Student: The target is the UPF0235 protein Shel_02050 from Slackia heliotrinireducens, and the binder is a nanobody.

Target sequence: MISDTLGPMSSDVTQIPIHATPKAQRNAVAGVKADDTGRLEVQVRVTVAPEGGKANKAVCETLAKAIGVSKSKVSIVRGETSRHKMAQVEAPSADIEAWMDGLPRL

Starting nanobody: DVQLQASGGGSVQAGGSLRLSCVASQNVSSFPVIGWYRQVPGSQRERVALIGVGTINYAGSVEGRFTISRDNAKNSIYLQMNNLKPEDSAVYYCRAYKGRLYWGQGTQVTVSS

Backbone model:
């Protein structure tokens, strides 16, 4: 018989489209805004200059604080040198959707 | 760990009003998102009203009739439900997000025509 191959549930990982604004007055998640294709991006402001590694670290730290997870659970997986980034968060999609539902629409 | 306790449900006639309360074990201003969901048997829980970061969101079916509010001194949120309709009958749940989702027990609202 075909054996039951149900493995353990996969780790909860959610990807979040981000628009990053460097050289802002404070580190903050400002809200969500649609890009020119209608896709919602989480708007993240960081104080650091746009030099690659510093901005990405600040984005991850700002997201982690806003979501309420440890910094180690947030990374940039696409767009490391672009203002349009994809963040990856080790959290269930239901939790991230609930968090995003509380953000202002810009 | 967050605990949420909802109360204030009951039976009313259509056109009536009820106020639901949800008491949290923590300061309600510390939750990035907190609010109310409802469920009719056999359906998924649906969003009714949320308080977020600088924003309040209502389901279209309740906008103009329901008002969510927060009282930080009492660690509470409220749902004032006016002009109730039979389709508002459901179990109402308080839900909060803080690092993860937390749910309270439900309180039954029954609106008779």
């Amino acid at each position: 018989m075909i054996s039951d191959t149900l493995g353990p549930m996969s780790s909860d990982v959610t990807q979040i489209p981000i628009h990053a604004t460097p050289k802002a007055q404070r580190n903050a998640v400002a809200g969500v805004k649609a890009d020119d294709t209608g896709r919602l991006e989480v708007q993240v402001r960081v104080t650091v200059a746009p030099e690659g590694g510093k901005a990405n670290k600040a984005v991850c730290e700002t997201l982690a604080k806003a979501i309420g997870v440890s910094k180690s659970k947030v990374s940039i997986v696409r767009g490391e040198t672009s203002r349009h980034k994809m963040a990856q968060v080790e959290a269930p999609s239901a939790d991230i959707e609930a968090w995003m539902d509380g953000l202002p629409r810009l | 760990d967050v605990q949420l306790q909802a109360s204030g449900g009951g039976s009313v006639q259509a056109g009536g009003s009820l106020r639901l309360s949800c008491v949290a074990s923590q300061n309600v201003s510390s939750f990035p998102v907190i609010g109310w969901y409802r469920q009719v048997p056999g359906s998924q829980r649906e969003r009714v009203a949320l308080i977020g970061v600088g924003t309040i969101n209502y389901a279209g079916s309740v906008e103009g009739r329901f008002t969510i509010s927060r009282d930080n001194a009492k660690n509470s949120i409220y749902l004032q439900m006016n002009n109730l309709k039979p389709e508002d009958s459901a179990v109402y749940y308080c839900r909060a997000y803080k690092g993860r989702l937390y749910w309270g027990q439900g309180t039954q609202v029954t609106v008779s025509s």

Where is the site?

Tutor: It includes the target's helical residues Ala66, Ile67, Ala94, Asp95, Ala98, Trp99, Asp101 and Gly102, plus loop residues Gly68 and Leu103 through Arg105. All structures, and all verdicts on whether binding improves, weakens or holds, are computed rather than measured. Numbering is sequential along each chain, without an antibody scheme.

Student: What happens in the first step, Y97H with L101K?

Tutor: Both sit in CDR3. Binder Tyr97 hydrogen-bonds to the target's Ile67 backbone and lies against Ile67, Asp95, Ala98 and Trp99, while binder Leu101 covers target Ala94 and Ala98. The calculation strongly disfavors the pair. No reliable complex emerges, so there are no new contacts to read, though more polar side chains may suit this largely nonpolar patch poorly.

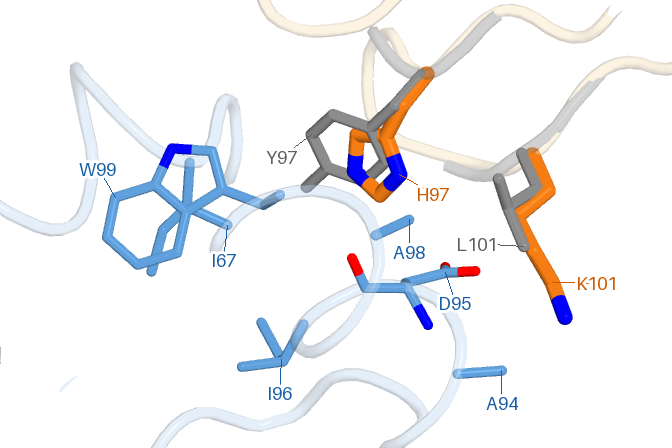
Y97H and L101K are overlaid on the earlier pose, with old side chains gray, new ones orange, and target residues including Ile67, Ala98 and Trp99 blue. Each close-up shows one of several predicted models, with close polar atoms joined by dashes; a bond that most other predictions lack is treated as absent in the text.

Student: How about L50I, G52V and Y97F?

Tutor: In CDR2, Leu50 grazes target Asp101 and Gly52 grazes target Gly102; binder Tyr97 has its bond to target Ile67. This set is also heavily disfavored, and its placement is uncertain. Phenylalanine lacks the hydroxyl needed for that bond, but the two beta-branched replacements could share the blame.

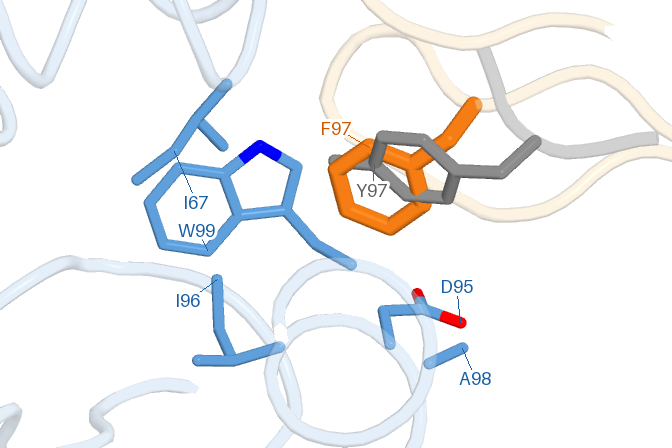
Y97F is shown among target Ile67, Asp95, Ala98 and Trp99.

Student: And P32I, V53S and T55S?

Tutor: Pro32, in CDR1, brushes target Ala66 and Trp99. In CDR2, Val53 shares a backbone-to-backbone hydrogen bond with target Gly102, and Thr55 rests on target Pro104. The calculation favors this step, making it the working design.

Both serines keep those contacts, and Ser55 adds a hydrogen bond to the Gly102 backbone. Ile32 extends its light contact to target Ile67 and Gly68. Elsewhere, binder Tyr37 hydrogen-bonds to target Asp101, binder Leu50 settles against that aspartate, and binder Arg95 meets target Ala98. Smaller CDR2 side chains may allow closer seating, although no mutation is isolated here.

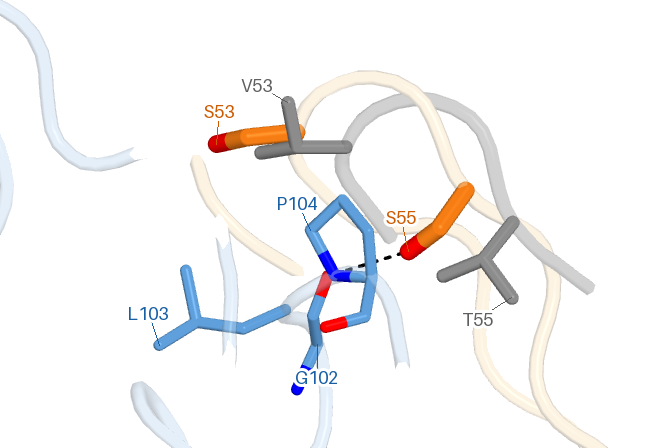
T55S and V53S appear beside target Gly102, Leu103 and Pro104.

Student: From there, what do G52Y and G54K do?

Tutor: Binder Gly52 only skims target Gly102, and its CDR2 neighbor Gly54 has no lasting contact. The pair is disfavored. Tyr52 spreads over target Gly102, Leu103 and Pro104, while Lys54 finds no steady partner. Despite gains elsewhere, binder Ser55 loses its hydrogen bond. The glycines may permit a loop shape that larger residues strain.

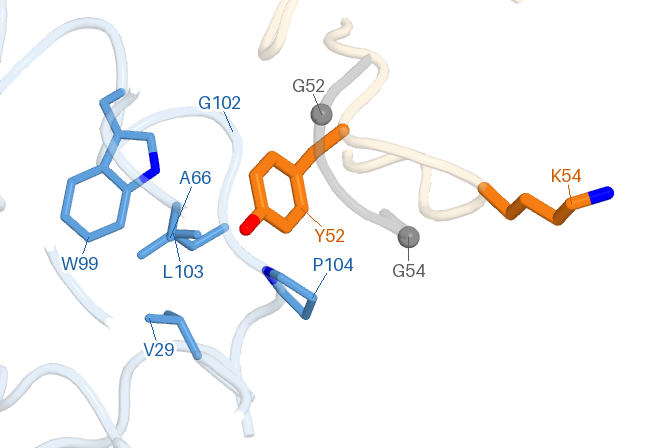
G52Y and G54K are drawn with target Trp99, Gly102, Leu103 and Pro104.

Student: What about V33Y with S55Y?

Tutor: Val33, in CDR1, sits against target Trp99 and Gly102, and binder Ser55 engages target Gly102 and Pro104. These mutations are disfavored by the calculation. Tyr55 preserves the serine's contacts, but Tyr33 gives up Trp99 for packing and a backbone hydrogen bond at target Ala98. Binder Tyr97 also loses touch with target Asp95, so the added bulk may unsettle neighboring contacts.

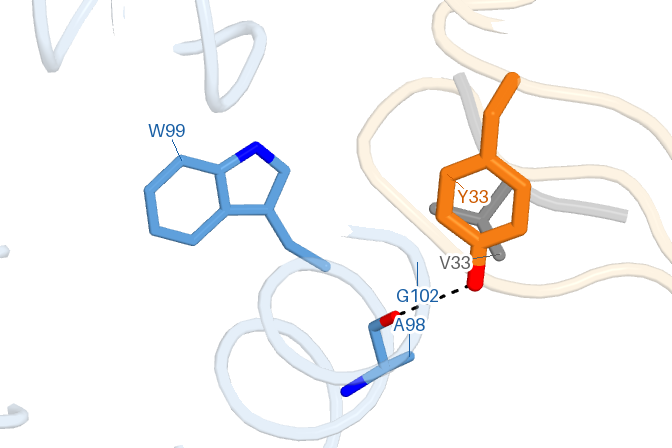
V33Y is shown with target Ala98, Trp99 and Gly102.

Student: Suppose the step is L50A with L101R.

Tutor: Binder Leu50 leans on target Asp101, and binder Leu101 now covers target Ala94, Asp95 and Ala98. This combination is favored and carried forward as the working design.

Ala50 still reaches Asp101. Arg101 retains the leucine's packing and adds a salt bridge and a backbone hydrogen bond with target Asp95. Binder Arg95 also gains a salt bridge, to target Asp101. Arginine plausibly fits because its long stem covers the alanines while its charged tip meets the acid. Trimming position 50 may give the other bridge room, but the credit cannot be divided.

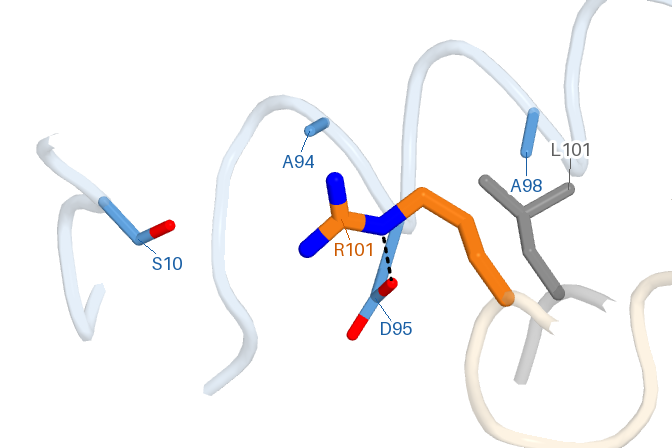
L101R appears with target Ala94, Asp95 and Ala98.

Student: What follows from N57R and R101L?

Tutor: Asn57, in CDR2, hydrogen-bonds to the target backbone at Asp101 and Leu103, and binder Arg101 pairs with target Asp95. The calculation disfavors the change. Arg57 drops those bonds and lies against the like-charged target Arg105, while Leu101 no longer engages Asp95. Repulsion and lost polar contacts could both contribute.

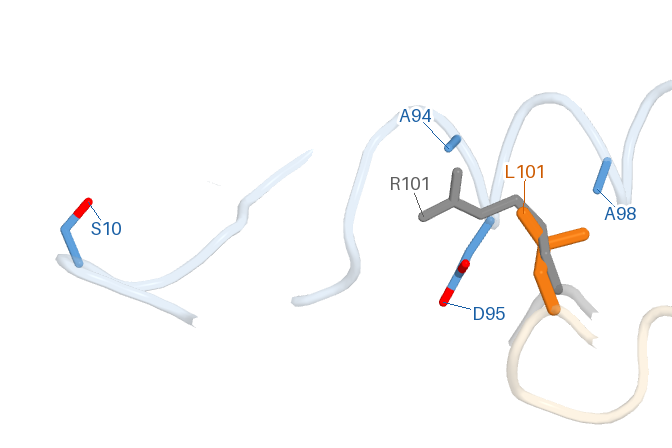
R101L is drawn beside target Ala94, Asp95 and Ala98.

Student: And R95L with Y97W?

Tutor: In CDR3, Arg95 touches target Ala98 and bridges to Asp101, while Tyr97 fills the patch around target Ile67. The result is strongly disfavored. Leu95 keeps Ala98 but cannot form a salt bridge. Trp97 still bonds to the Ile67 backbone, yet loses packing against Ile67 and Ala98, and binder Arg101 loses its backbone hydrogen bond. Preserving the Ile67 bond alone appears insufficient.

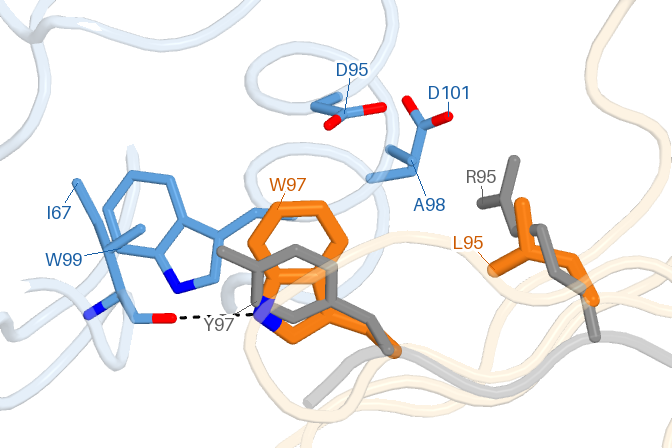
Y97W and R95L are shown with target Ile67, Ala98, Trp99 and Asp101.

Student: How do Y97L and R100Y fare?

Tutor: Binder Tyr97 supplies its ring and hydroxyl, whereas Arg100, also in CDR3, merely grazes target Asp95. They are disfavored by a wide margin, with no dependable docking. Removing the well-connected tyrosine seems the likelier cause.

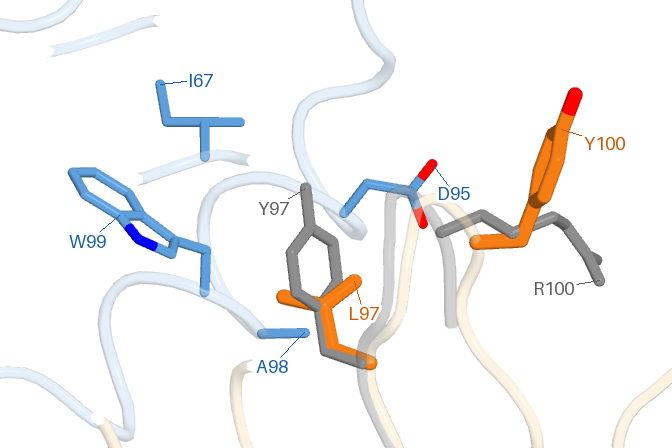
Y97L and R100Y are overlaid on the earlier pose near target Ile67, Asp95 and Trp99.

Student: What if R100Y comes with V33P?

Tutor: Binder Val33 contacts target Trp99 and Gly102, and binder Arg100 is peripheral. The calculation strongly disfavors this too, and cannot place the nanobody with confidence. Proline may distort CDR1, but R100Y appears in both steps and could be harmful itself.

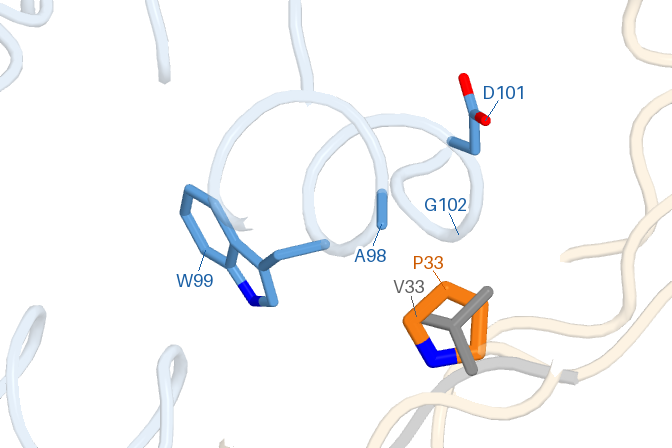
V33P is laid onto the earlier pose beside target Trp99 and Gly102.

Student: Then V33S with Y97F?

Tutor: Binder Val33 and Tyr97 both lie against target Trp99, with the tyrosine also bonding to target Ile67. This variant is sharply disfavored. Without a trustworthy complex, the explanation is only a guess: serine offers less nonpolar surface, and phenylalanine removes a hydrogen-bond donor.

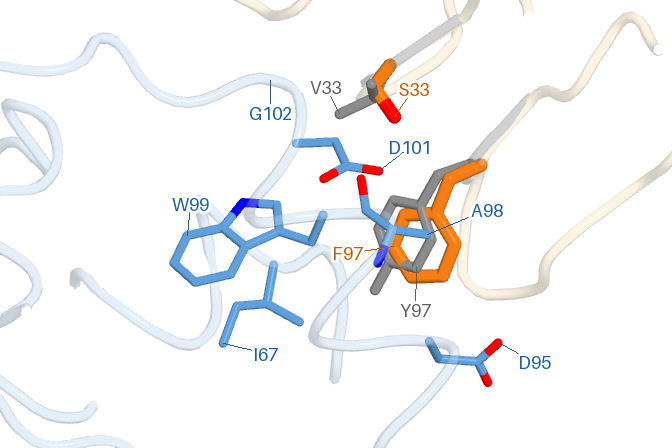
Y97F and V33S are superimposed on the earlier pose with target Ile67, Trp99 and Gly102.

Student: What about G52H and Y97N?

Tutor: Binder Gly52 lightly touches target Gly102, and binder Tyr97 spans target Ile67, Asp95, Ala98 and Trp99. Again the step is strongly disfavored, leaving no clear arrangement. Asparagine can donate a hydrogen bond but is probably too short to replace tyrosine, and histidine may crowd CDR2.

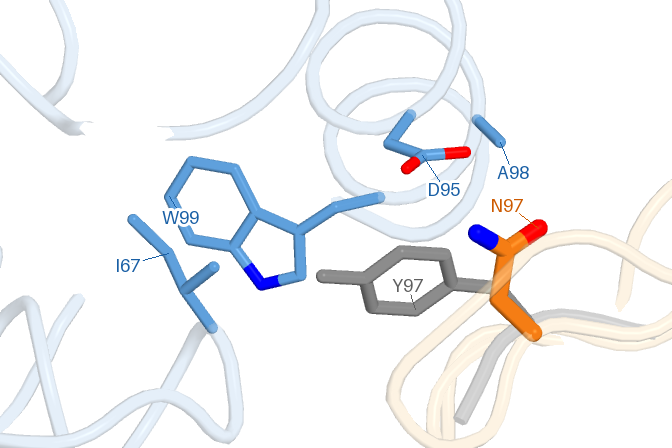
Y97N is set on the earlier pose among target Ile67, Ala98 and Trp99.

Student: And I32Y with R95V?

Tutor: Binder Ile32 brushes target Ala66 through Gly68 and Trp99, while binder Arg95 pairs with target Asp101. The calculation heavily disfavors them and yields no convincing complex. Valine cannot supply the charge, and tyrosine may be too large at position 32.

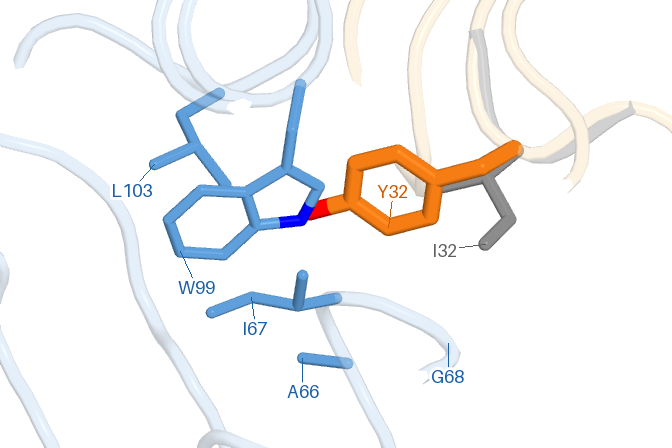
I32Y is overlaid on the earlier pose near target Ala66, Ile67, Gly68 and Trp99.

Student: What do A50P and R95Y give?

Tutor: Binder Ala50 and Arg95 both meet target Asp101, and the arginine also rests on target Ala98. This pair is disfavored. Pro50 maintains its contact, but Tyr95 only skims Ala98 and Asp101, so the missing salt bridge is a plausible cost.

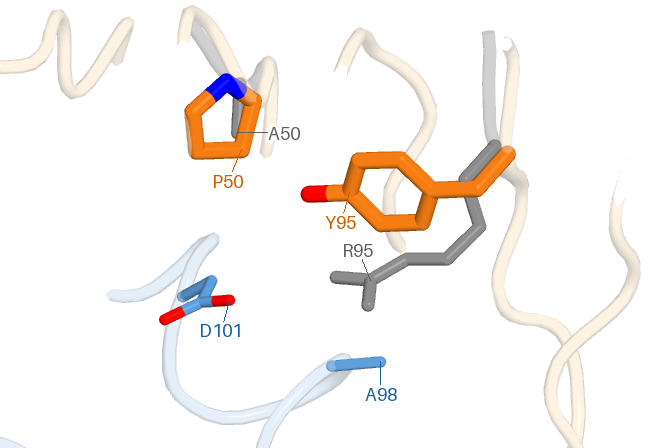
R95Y and A50P appear with target Ala98 and Asp101.

Student: How about R95D with R101S?

Tutor: Binder Arg95 bridges to target Asp101, and binder Arg101 to target Asp95. Replacing them is strongly disfavored, and no reliable placement remains. Neither new residue can make those bridges, and the introduced aspartate probably repels the acidic helix.

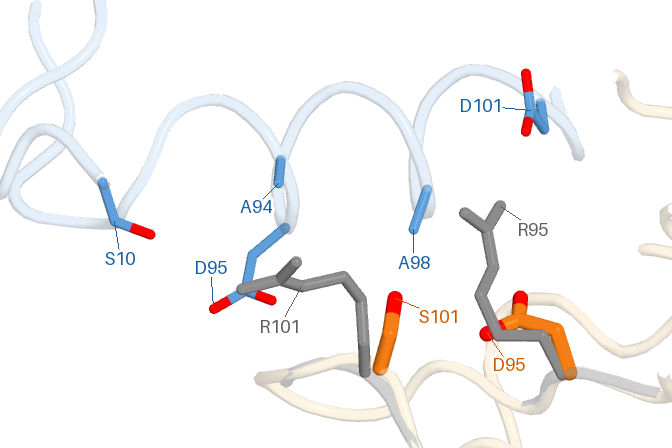
R101S and R95D are laid onto the earlier pose beside target Asp95, Ala98 and Asp101.

Student: What happens with I32P, N57R and R101L together?

Tutor: Binder Ile32 makes glancing contacts around target Ile67, binder Asn57 bonds to the target backbone, and binder Arg101 pairs with target Asp95. The calculation disfavors this by a large margin, more than N57R and R101L alone.

Here Arg57 keeps the backbone bonds but still sits near target Arg105, and Leu101 packs without a salt bridge. Pro32 grazes target Trp99 and Gly102, while binder Val33 loses Trp99 and binder Tyr37 and Ala50 lose target Asp101. The comparison suggests that Ile32 helps, perhaps by positioning its neighbors.

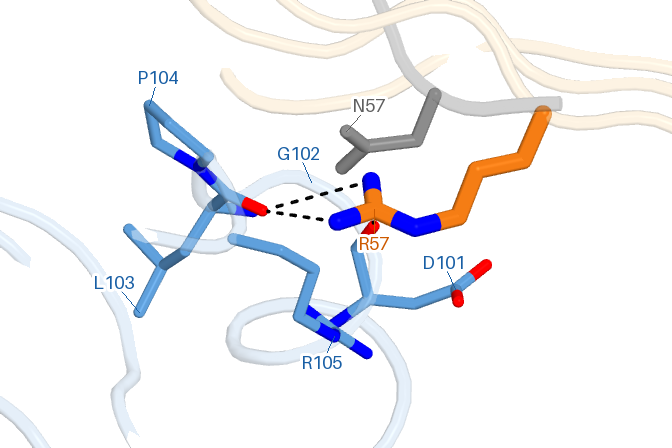
N57R is shown along target Asp101 through Arg105.

Student: And G99Y with R100H?

Tutor: In CDR3, Gly99 faintly contacts target Ile67, Gly68 and Asp95, and Arg100 brushes the same aspartate. The step is heavily disfavored. Tyr99 rests on Gly68 and His100 hydrogen-bonds to Asp95, but the nanobody shifts, and its Arg101 loses packing against target Asp95 and Ala98. The new contacts seem to displace more useful ones.

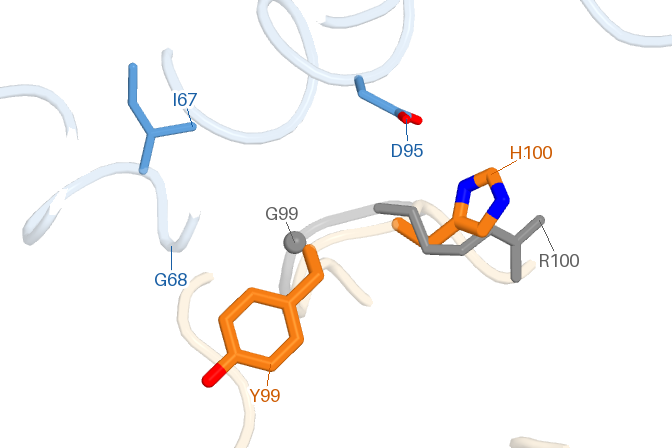
G99Y and R100H are drawn with target Ile67, Gly68 and Asp95.

Student: What about V33F and G99L?

Tutor: Binder Val33 sits against target Trp99 and Gly102, and binder Gly99 lies close to target Ile67 and Gly68. The calculation strongly disfavors the pair. No credible complex is available to explain why, though both positions may lack room for bulk.

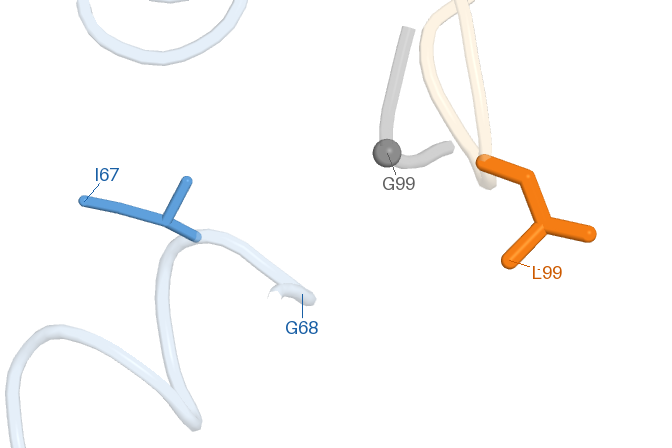
G99L is superimposed on the earlier pose beside target Ile67 and Gly68.

Student: Which design comes out best overall?

Tutor: The working design carrying P32I, L50A, V53S, T55S and L101R. It is strongly favored over the start, and its interface is predicted with confidence.

Final nanobody: DVQLQASGGGSVQAGGSLRLSCVASQNVSSFIVIGWYRQVPGSQRERVAAIGSGSINYAGSVEGRFTISRDNAKNSIYLQMNNLKPEDSAVYYCRAYKGRRYWGQGTQVTVSS

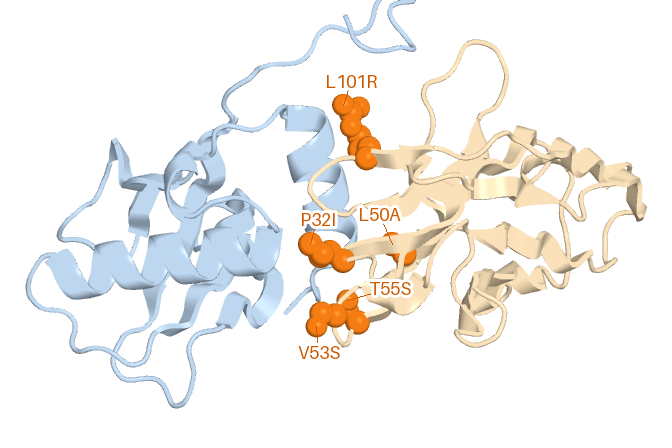
The whole final complex shows the target in pale blue and the binder in pale orange, with side chains that differ from the start as orange spheres.

Student: So what does this target want from a binder?

Tutor: The predictions favor a compact nonpolar center with positive charges alongside. Binder Tyr97 offers a ring for the patch around target Trp99 and a hydroxyl for the Ile67 backbone, with a modest hydrophobe, binder Val33, nearby. Binder Arg95 and Arg101 pair with target Asp101 and Asp95, respectively. The binder's small polar Ser55 and Asn57 bond to the target backbone from Asp101 to Leu103, its Tyr37, Arg47 and Ala50 surround target Asp101, and its Ile32 seems preferable to proline.

The predictions argue against replacing binder Tyr97 or Val33, removing either bridging arginine, enlarging binder glycines 52, 54 and 99, or placing positive charge near target Arg105. Because the mutations come in groups, these preferences are inferred from patterns across the steps.